The target was the ribosomal processing cysteine protease Prp from Bacillota: MIVIRRQTDGITVTGHAGYAEPGKDIVCAAVSALLQTFIESVDKQTTGKLKCDIRAGNALVRYGNLSADVKLLLDSFFIGVQMIADAYPDYVRVIV

The starting binder was a nanobody (VHH) of 124 residues: QVQLQESGGGLVQTGGSLRLSCKASGRSFSDYMMAWSRQAPGKQREFVASISRGGNVEYYSGSVKGRFTVSRDNAKETVYLQMNDLKPEDSAVYYCAALSFLFLPFSESLVEYWGRGTQVTVSS

Predicted starting complex, target first:
Amino acid sequence: MIVIRRQTDGITVTGHAGYAEPGKDIVCAAVSALLQTFIESVDKQTTGKLKCDIRAGNALVRYGNLSADVKLLLDSFFIGVQMIADAYPDYVRVIV
Amino acid sequence: QVQLQESGGGLVQTGGSLRLSCKASGRSFSDYMMAWSRQAPGKQREFVASISRGGNVEYYSGSVKGRFTVSRDNAKETVYLQMNDLKPEDSAVYYCAALSFLFLPFSESLVEYWGRGTQVTVSS
């Protein structure tokens, strides 16, 4: 199961979906695409700064005070991962 | 075609600091995300840090625990790794890498260009 947590100063993504083998897991791929889109969008479309800590099966994205544009991107990310969690409740859980 | 050359490695005492540089030559340095990896003897090469094209997003492995800082200067076509509070387990050859896109988790298969590496040795 992937667990996605929204915290005041960041996001954590922990675990593995276990939907399919590594490299074929469409649930892991969908969550990863949304996370990377968020990070790239902050970089390309805002002046916001992120620090990302990466471990095996875990990611921590940290941010300071959210500007309105970064918050919009963050809210969009959580809409997307909630849609995945609703479609794959045995594999993805969102904690706000 | 991009060529990468690391410098700034050497011998340092535990608790010391080093700053690595990686100078790029070739086209379009600003089009690449830049990364640092390291390889200790007998171990697989591991991700250390990377930085986005604009320098606003920094990525770190958990193993460096906030002791390292990656930065870049696009005008000088150079990426840096500031290493503080160095420990014997940080001893490795450090490689600079250029990639167009980073998937999580980091995959070396995404690297388009590798540097030659620079040796860092931390003595106790």
């Amino acid at each position: 199961m992937i667990v996605i947590r929204r915290q005041t100063d960041g996001i954590t993504v922990t675990g593995h979906a276990g939907y399919a083998e590594p490299g074929k897991d469409i649930v892991c791929a969908a969550v990863s695409a949304l996370l990377q889109t968020f990070i790239e969008s902050v970089d390309k479309q805002t002046t916001g700064k992120l620090k990302c800590d990466i471990r095996a099966g875990n990611a921590l994205v940290r941010y300071g005070n959210l500007s309105a544009d970064v918050k919009l991107l963050l809210d969009s990310f959580f809409i997307g991962v909630q849609m995945i969690a609703d479609a794959y409740p045995d594999y993805v859980r969102v904690i706000v | 075609q991009v060529q990468l050359q690391e410098s700034g490695g050497g011998l340092v005492q535990t608790g010391g600091s080093l700053r690595l540089s990686c100078k790029a030559s070739g086209r379009s340095f600003s089009d690449y995300m830049m990364a640092w990896s390291r390889q200790a003897p007998g171990k697989q090469r591991e991700f250390v840090a990377s930085i986005s094209r604009g320098g606003n997003v920094e990525y770190y492995s958990g193993s460096v625990k906030g002791r390292f800082t990656v930065s870049r200067d696009n005008a000088k076509e150079t990426v840096y790794l500031q290493m503080n509070d160095l420990k014997p387990e940080d001893s490795a050859v450090y490689y600079c890498a250029a990639l167009s896109f980073l998937f999580l988790p980091f995959s070396e298969s995404l690297v388009e260009y590798w540097g030659r590496g620079t040796q860092v040795t931390v003595s106790s």

The site on Prp comprised a helix carrying Q36, I39, D43 and K44 and a neighbouring strand carrying L50, C52 and I54. The nanobody's CDR2 and adjoining framework ran along that strand, making backbone hydrogen bonds through N56, E58, Y60 and G62, while its V57, Y59 and L104 supplied hydrophobic packing. Residues are numbered sequentially along each chain, without an antibody numbering scheme.

Every structure and binding outcome described here was computed, and none was measured. Each mutant was built on and compared with the template, meaning the best design up to that point, and all substitutions were in the binder.

## Mutant 1: G55S

G55S added a small polar side chain at a CDR2 position that had no persistent contact with the target. The mutant ranked about level with the starting design, which remained the template. Serine found no lasting partner either, so it probably had little to offer or disturb.

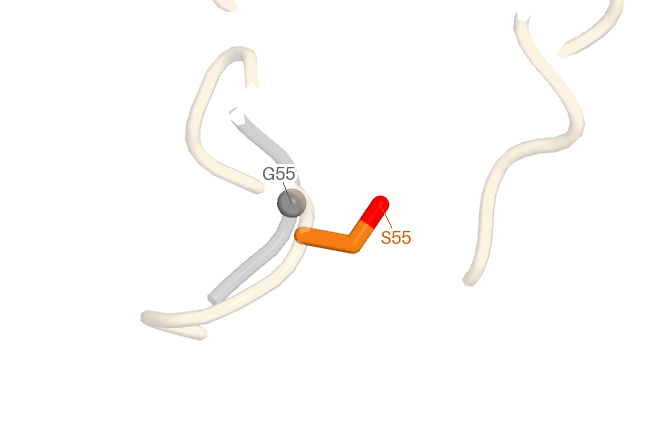
G55S is shown with the old residue in gray and the new side chain in orange; target residues, blue in the close-ups, are too distant to appear here. The close-ups each come from a single predicted structure, whose polar contacts are dashed; the discussion ignores those that don't recur across predictions.

## Mutant 2: S52D

In CDR2, S52 formed a hydrogen bond with target D43, and S52D replaced its hydroxyl with a carboxylate. This was predicted to destabilize the complex. The mutant could not be placed reliably on Prp, but a likely explanation is that a hydrogen bond donor had become a negative charge facing another aspartate.

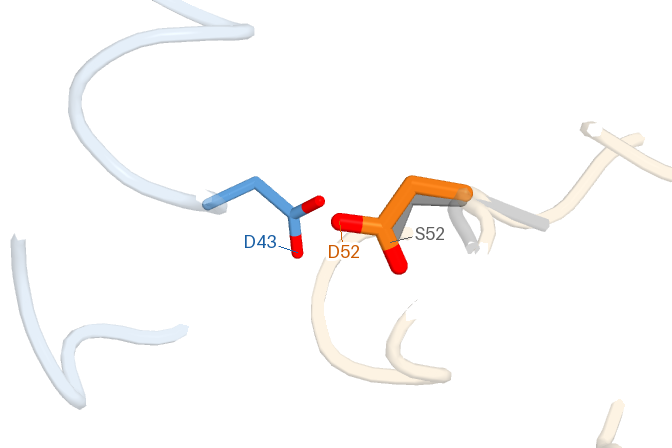
S52D is overlaid on the template's pose beside target D43.

## Mutant 3: R53L+G54I+G55T+F103Q

These substitutions removed R53 from near the like-charged target K44, enlarged two glycines without stable contacts, and replaced F103, a CDR3 residue that grazed target Q36. The combination ranked worse. Its binding geometry was uncertain, leaving no contacts to interpret. Adjacent β-branched residues may have strained a turn previously made of glycines, although no single substitution could be blamed.

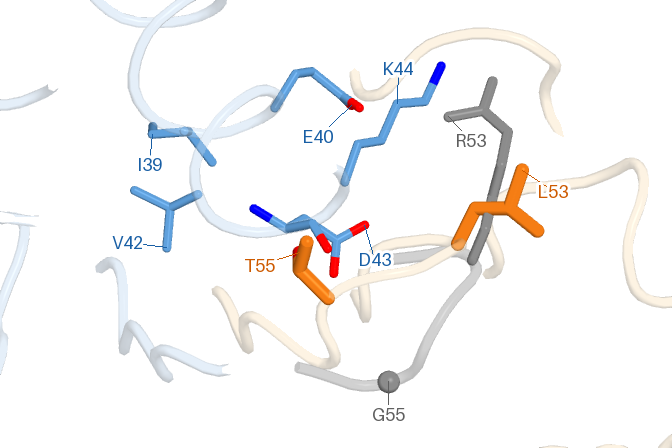
G55T and R53L are overlaid on the template's pose near target I39, E40, V42, D43 and K44.

## Mutant 4: R53Q

R53Q alone removed the binder's positive charge next to target K44. Predicted binding was essentially unchanged, and the template kept its arginine. Glutamine only brushed target D43, and the result suggested that repulsion from the lysine had cost little, as often happens between flexible, solvated charges.

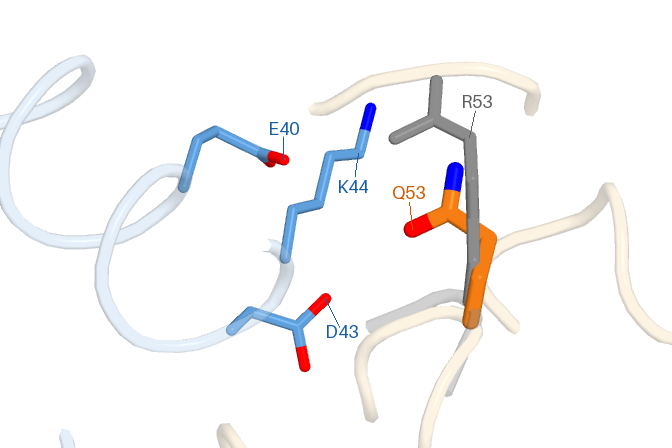
R53Q appears with target E40, D43 and K44.

## Mutant 5: N56F

The backbone of N56 was hydrogen-bonded to that of target L50, and N56F gave this position an aromatic ring. The mutant was expected to be a weaker binder. No dependable arrangement of the complex emerged. Even a backbone bond needs a side chain that fits its surroundings, and phenylalanine may have been too bulky or nonpolar here.

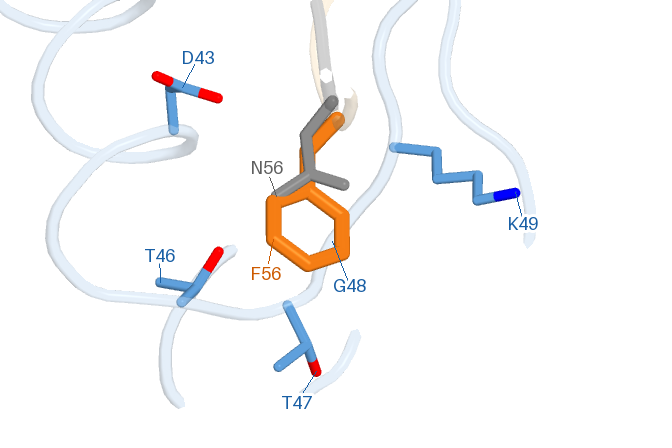
N56F is shown near target D43, T46, T47, G48 and K49.

## Mutant 6: S52G+E58S

This pair removed the S52 hydroxyl that bonded to target D43 and shortened E58, whose backbone paired with target L50 and C52. It ranked worse than the template, and the prediction did not settle on a binding mode. Serine can make the same backbone bonds as glutamate, so losing the hydroxyl at position 52 was a plausible cause, though the effects were not separated.

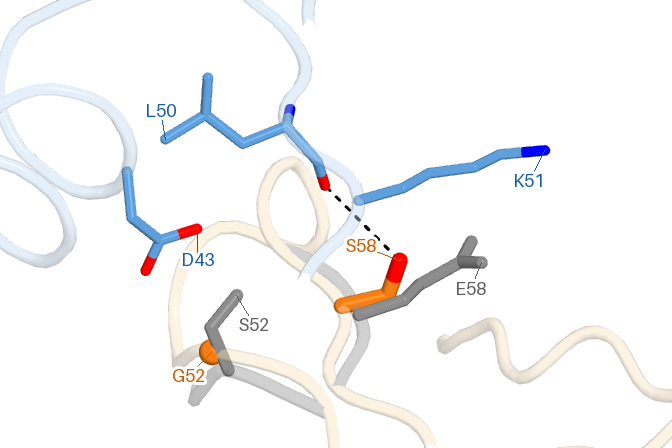
E58S and S52G appear with target D43, L50 and K51.

## Mutant 7: S52R+F101I+F103G+L104M

Arginine replaced the serine bonded to target D43, alongside three CDR3 substitutions. In that loop, F101 had no lasting contact, F103 lightly touched target Q36, and L104 rested against target I54. Together the changes were predicted to destabilize the complex, and the nanobody's placement became unclear. An opposite charge offered to D43 was apparently not enough, perhaps because arginine was too long or because CDR3 packing suffered.

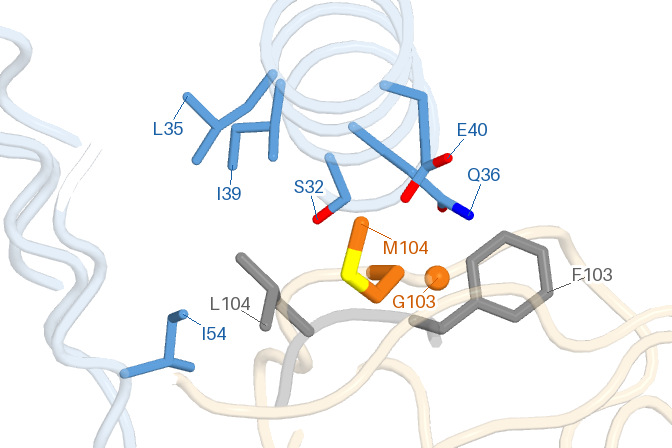
L104M and F103G are shown with target residues including L35, Q36, I39 and I54.

## Mutant 8: V57T+F103G

V57 lay against target D43 and L50, while F103 skimmed target Q36. Changing them to threonine and glycine gave an expected weaker binder with no trustworthy model of its interface. Threonine resembles valine in shape but exchanges a methyl for a hydroxyl, which may have suited the nonpolar target L50 poorly. A contribution from F103G could not be excluded.

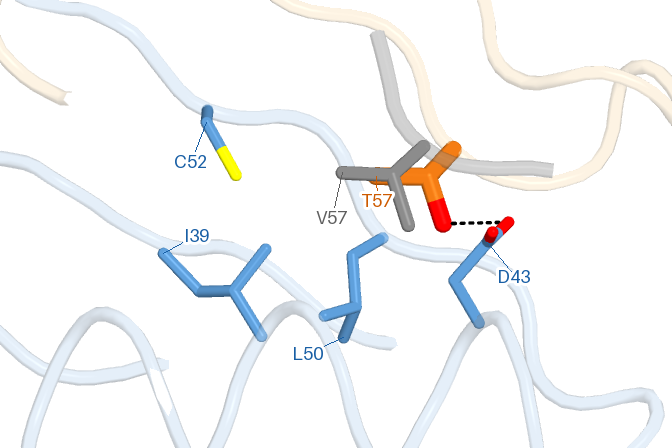
V57T is shown among target I39, D43, L50 and C52.

## Mutant 9: G54H+N56L+V57H+Y59W

Much of CDR2 changed at once. G54 had no regular partner, N56 bonded to the backbone of target L50, V57 met target D43 and L50, and Y59 covered target I39 and C52. The mutant ranked worse. Its position on Prp was unresolved, so crowding by the larger rings remained only a possible explanation.

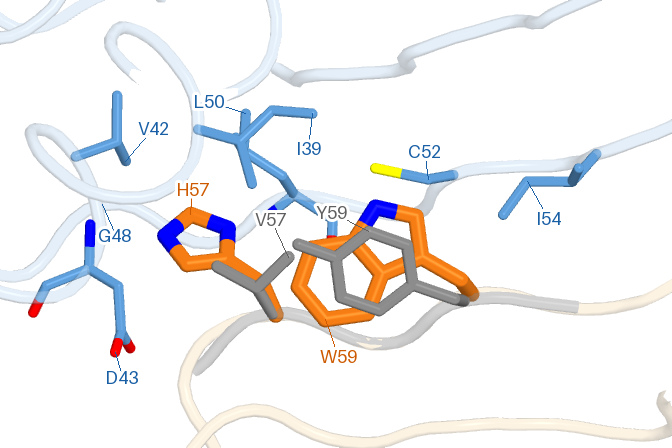
V57H and Y59W are overlaid on the template's pose near target I39, D43, L50, C52 and I54.

## Mutant 10: M33L+R53W+V57A+L104V

M33 in CDR1 just reached target E40, and R53 sat near target K44. The other substitutions shortened V57, which contacted target D43 and L50, and L104, which contacted target I54. A weaker binder was predicted, without a well-defined complex. Trimming both packing residues could have left gaps, but the new leucine or tryptophan might also have contributed.

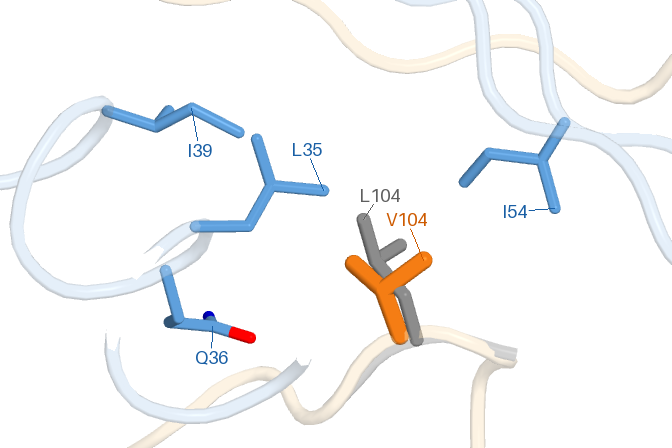
L104V appears with target L35, Q36, I39 and I54.

## Mutant 11: G54N+F103G

Still on the starting design, G54N added an amide where there had been no consistent contact, and F103G removed the ring that grazed target Q36. This mutant ranked far better and became the template.

The new N54 nestled against target D43, hydrogen-bonding through its own backbone and to the aspartate's backbone. Binder N56 gained similar bonds, and S52 now packed against D43 too. G103 remained marginal to target Q36. The contacts suggested that CDR2 had closed more snugly around D43, although neither substitution was tested alone.

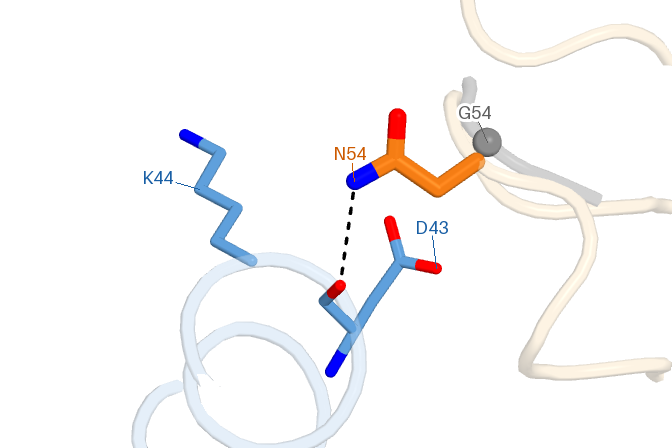
G54N is shown beside target D43 and K44.

## Mutant 12: L99G

L99G removed a CDR3 side chain that made no sustained contact with Prp. It was predicted to stabilize the complex and was carried forward.

Glycine did not engage the target either, but contacts shifted elsewhere. Binder P105 settled against target I54 and R55. Meanwhile, Y59 lost its packing with target I39, F101 its packing with target Q36, and Y60 its backbone bond to target I54. Glycine may have let CDR3 rearrange, but these mixed changes did not clearly explain the gain.

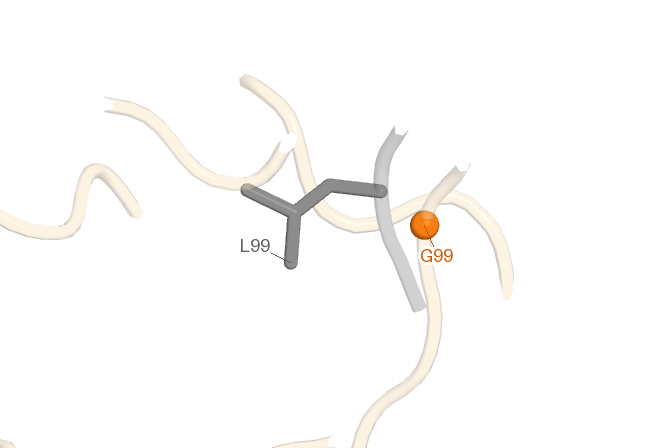
L99G is shown with no target residue near enough to be drawn.

## Mutant 13: S52A+L104F

S52 now both bonded to and leaned on target D43, while L104 lay against target Q36 and I54. With alanine and phenylalanine in their places, the nanobody was expected to be a much weaker binder. It had no reliable docked position. The missing hydroxyl fitted the pattern of earlier substitutions at position 52, though the larger ring at 104 could also have interfered.

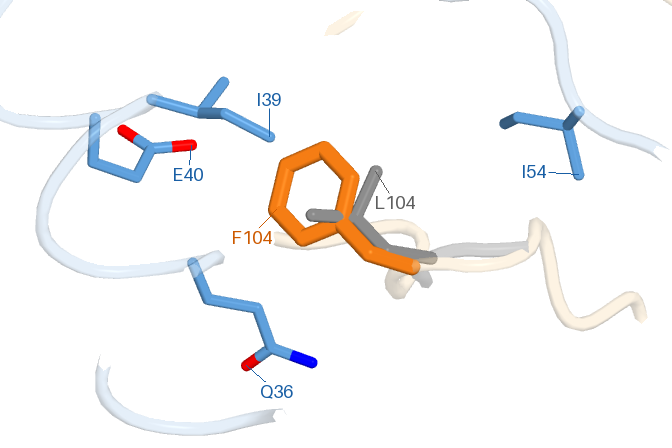
L104F appears with target Q36, I39, E40 and I54.

## Mutant 14: L110R

L110R introduced a charge at a CDR3 position with no stable target contact. The ranking hardly moved, and the substitution was not kept. Arginine also failed to engage Prp, which probably explained why so large a chemical change was tolerated.

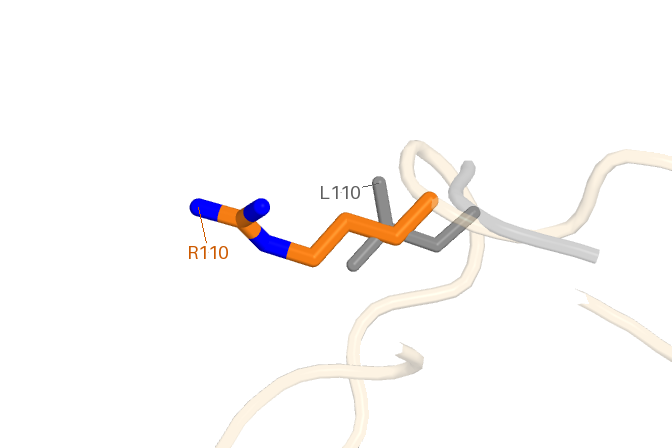
L110R is shown without target residues, none being close enough.

## Mutant 15: G55S+V57I+P105D+S107D

In CDR2, G55 brushed target D43 and K49, and V57 now packed against target I39 and L50. In CDR3, P105 rested on target I54 and R55, while S107 had no regular partner. The four substitutions together ranked better, giving a new template.

I57 reached target I39, V42, D43 and L50, whereas S55 stayed peripheral and neither new aspartate held a contact. Binder E58 gained packing with target K51, Y59 returned to target I39, and Y60 recovered its backbone bond to target I54, although L104 no longer packed against target Q36. Isoleucine's extra carbon plausibly filled space between helix and strand, but its contribution was not isolated.

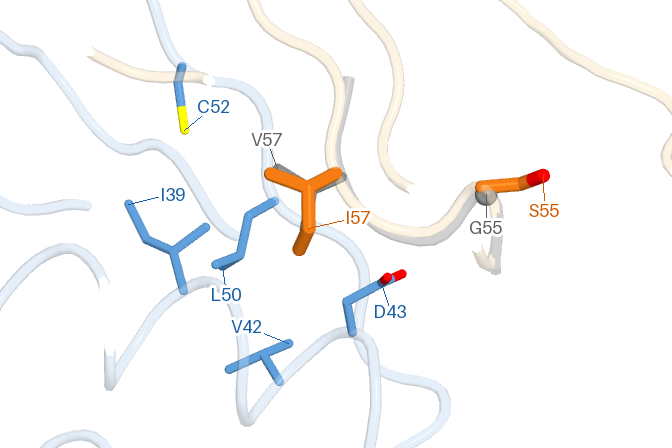
V57I and G55S are shown with target I39, V42, D43, L50 and C52.

## Mutant 16: I57L

I57L moved the branch point of the side chain lying against target I39, V42, D43 and L50, leaving its size unchanged. This was predicted to destabilize the complex greatly.

Leucine kept the other contacts but lost target V42. Binder S52 lost its hydrogen bond and packing with target D43, and N54 exchanged its backbone bond to that residue for a side-chain bond. L104 regained target Q36. A nonpolar, β-branched shape at position 57 therefore seemed to help hold the neighbouring loop against the helix.

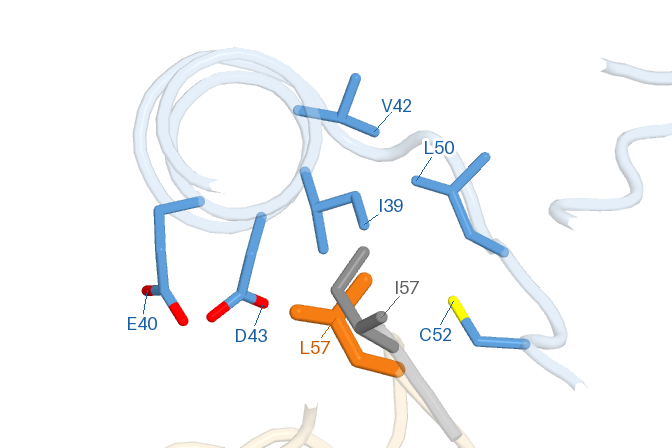
I57L appears among target I39, E40, V42, D43, L50 and C52.

## Mutant 17: I57W+L102N

Tryptophan replaced I57 between the target's helix and strand, and asparagine replaced L102, which by then packed against target Q36. The mutant ranked far worse, and its interface could not be modelled with confidence. The indole was probably too large for the space, while the loss of leucine's nonpolar surface may have added to the cost.

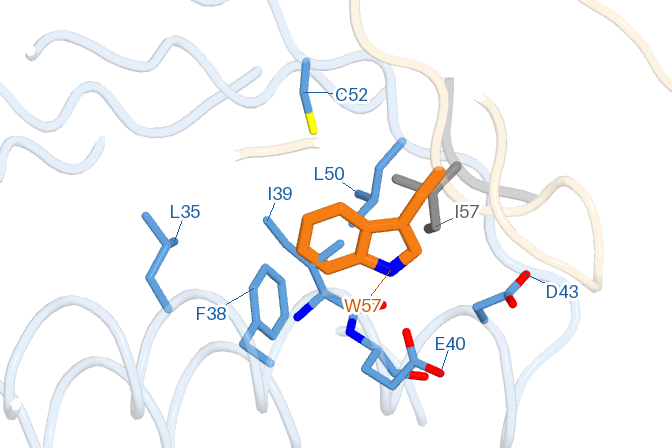
I57W is overlaid on the template's pose near target residues including F38, I39, D43 and L50.

## Mutant 18: N54R+I57T

These substitutions altered N54, which held target D43, and I57, which spanned target I39, V42, D43 and L50. The result was expected to be a weaker binder.

R54 hydrogen-bonded to the backbone of target D43, K44 and T46. T57 bonded to target D43 but retained packing only with target L50. Binder S52 lost its packing against D43, and N56 lost hydrogen bonds to it. The new polar contacts apparently did not repay the lost hydrophobic fit and the disturbed network.

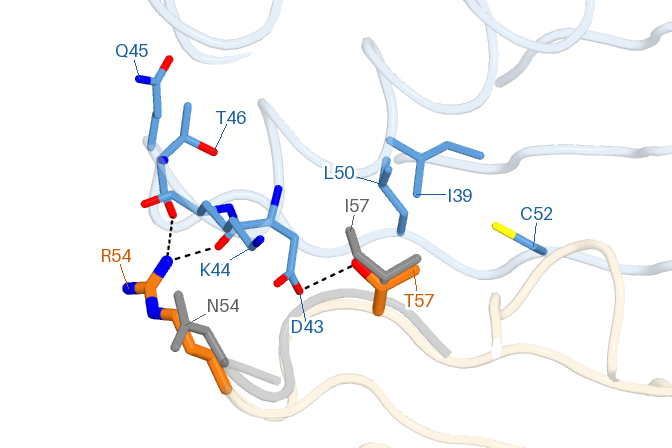
I57T and N54R are shown with target residues including I39, D43, K44, T46 and L50.

## Mutant 19: I57F

I57F put a flat aromatic ring where isoleucine met target I39, V42, D43 and L50. A much weaker binder was predicted, and the template stayed as it was. No convincing bound arrangement was found. As with leucine, hydrophobicity alone seemed insufficient, and the ring probably did not fit.

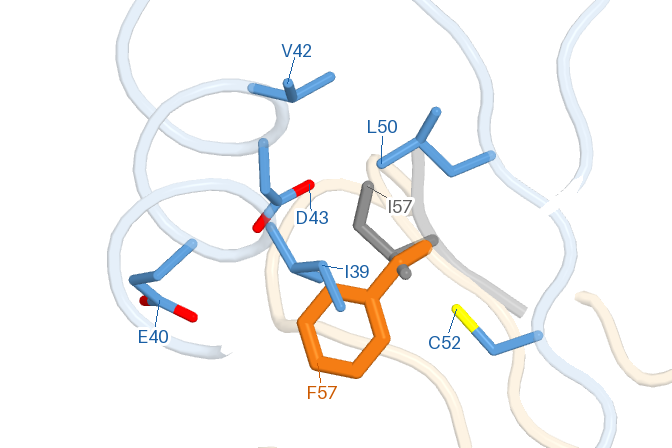
I57F is overlaid on the template's pose with target I39, E40, V42, D43, L50 and C52.

## The final design

The best design was mutant 15, which ranked far better than the start and had accumulated G54N+G55S+V57I+L99G+F103G+P105D+S107D.

Its sequence was: QVQLQESGGGLVQTGGSLRLSCKASGRSFSDYMMAWSRQAPGKQREFVASISRNSNIEYYSGSVKGRFTVSRDNAKETVYLQMNDLKPEDSAVYYCAAGSFLGLDFDESLVEYWGRGTQVTVSS

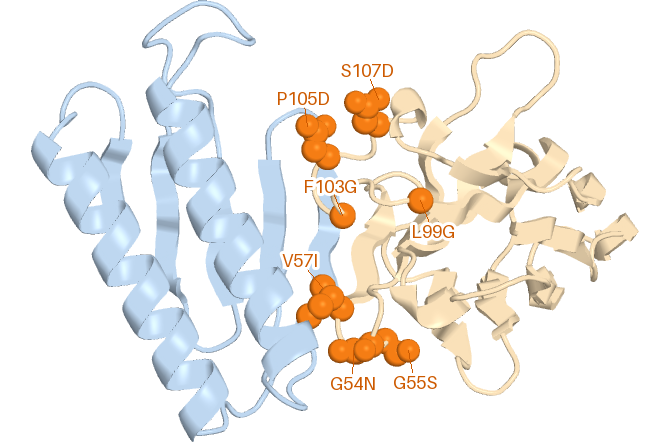
The final complex is shown with the target in pale blue, the binder in pale orange, and side chains that differ from the start as orange spheres.

## What the predictions favored

The favored binder paired its backbone with target L50, C52 and I54 through positions 56, 58, 60 and 62. Beside that pairing, the small polar residues S52, N54 and N56 surrounded target D43 with hydrogen bonds. At binder position 57, the predictions favored a nonpolar, β-branched side chain, with isoleucine in the best design bridging target I39, V42 and L50. Binder Y59 and L104 added aromatic and aliphatic packing over target I39, C52 and I54, with L104 also reaching target L35 and L102 meeting target Q36.

The clearest things to avoid were a negative charge at binder position 52, phenylalanine at 56, and leucine or phenylalanine at 57. Every mutant that replaced S52 or L104, or made position 57 polar, also ranked worse, although most carried other substitutions. Positions 53, 55 and 110 tolerated the single changes tried, and glycine at 99 helped without contacting Prp. Overall, the predictions favored preserving the backbone pairing and a compact polar loop around target D43, supported by closely fitting hydrophobic side chains.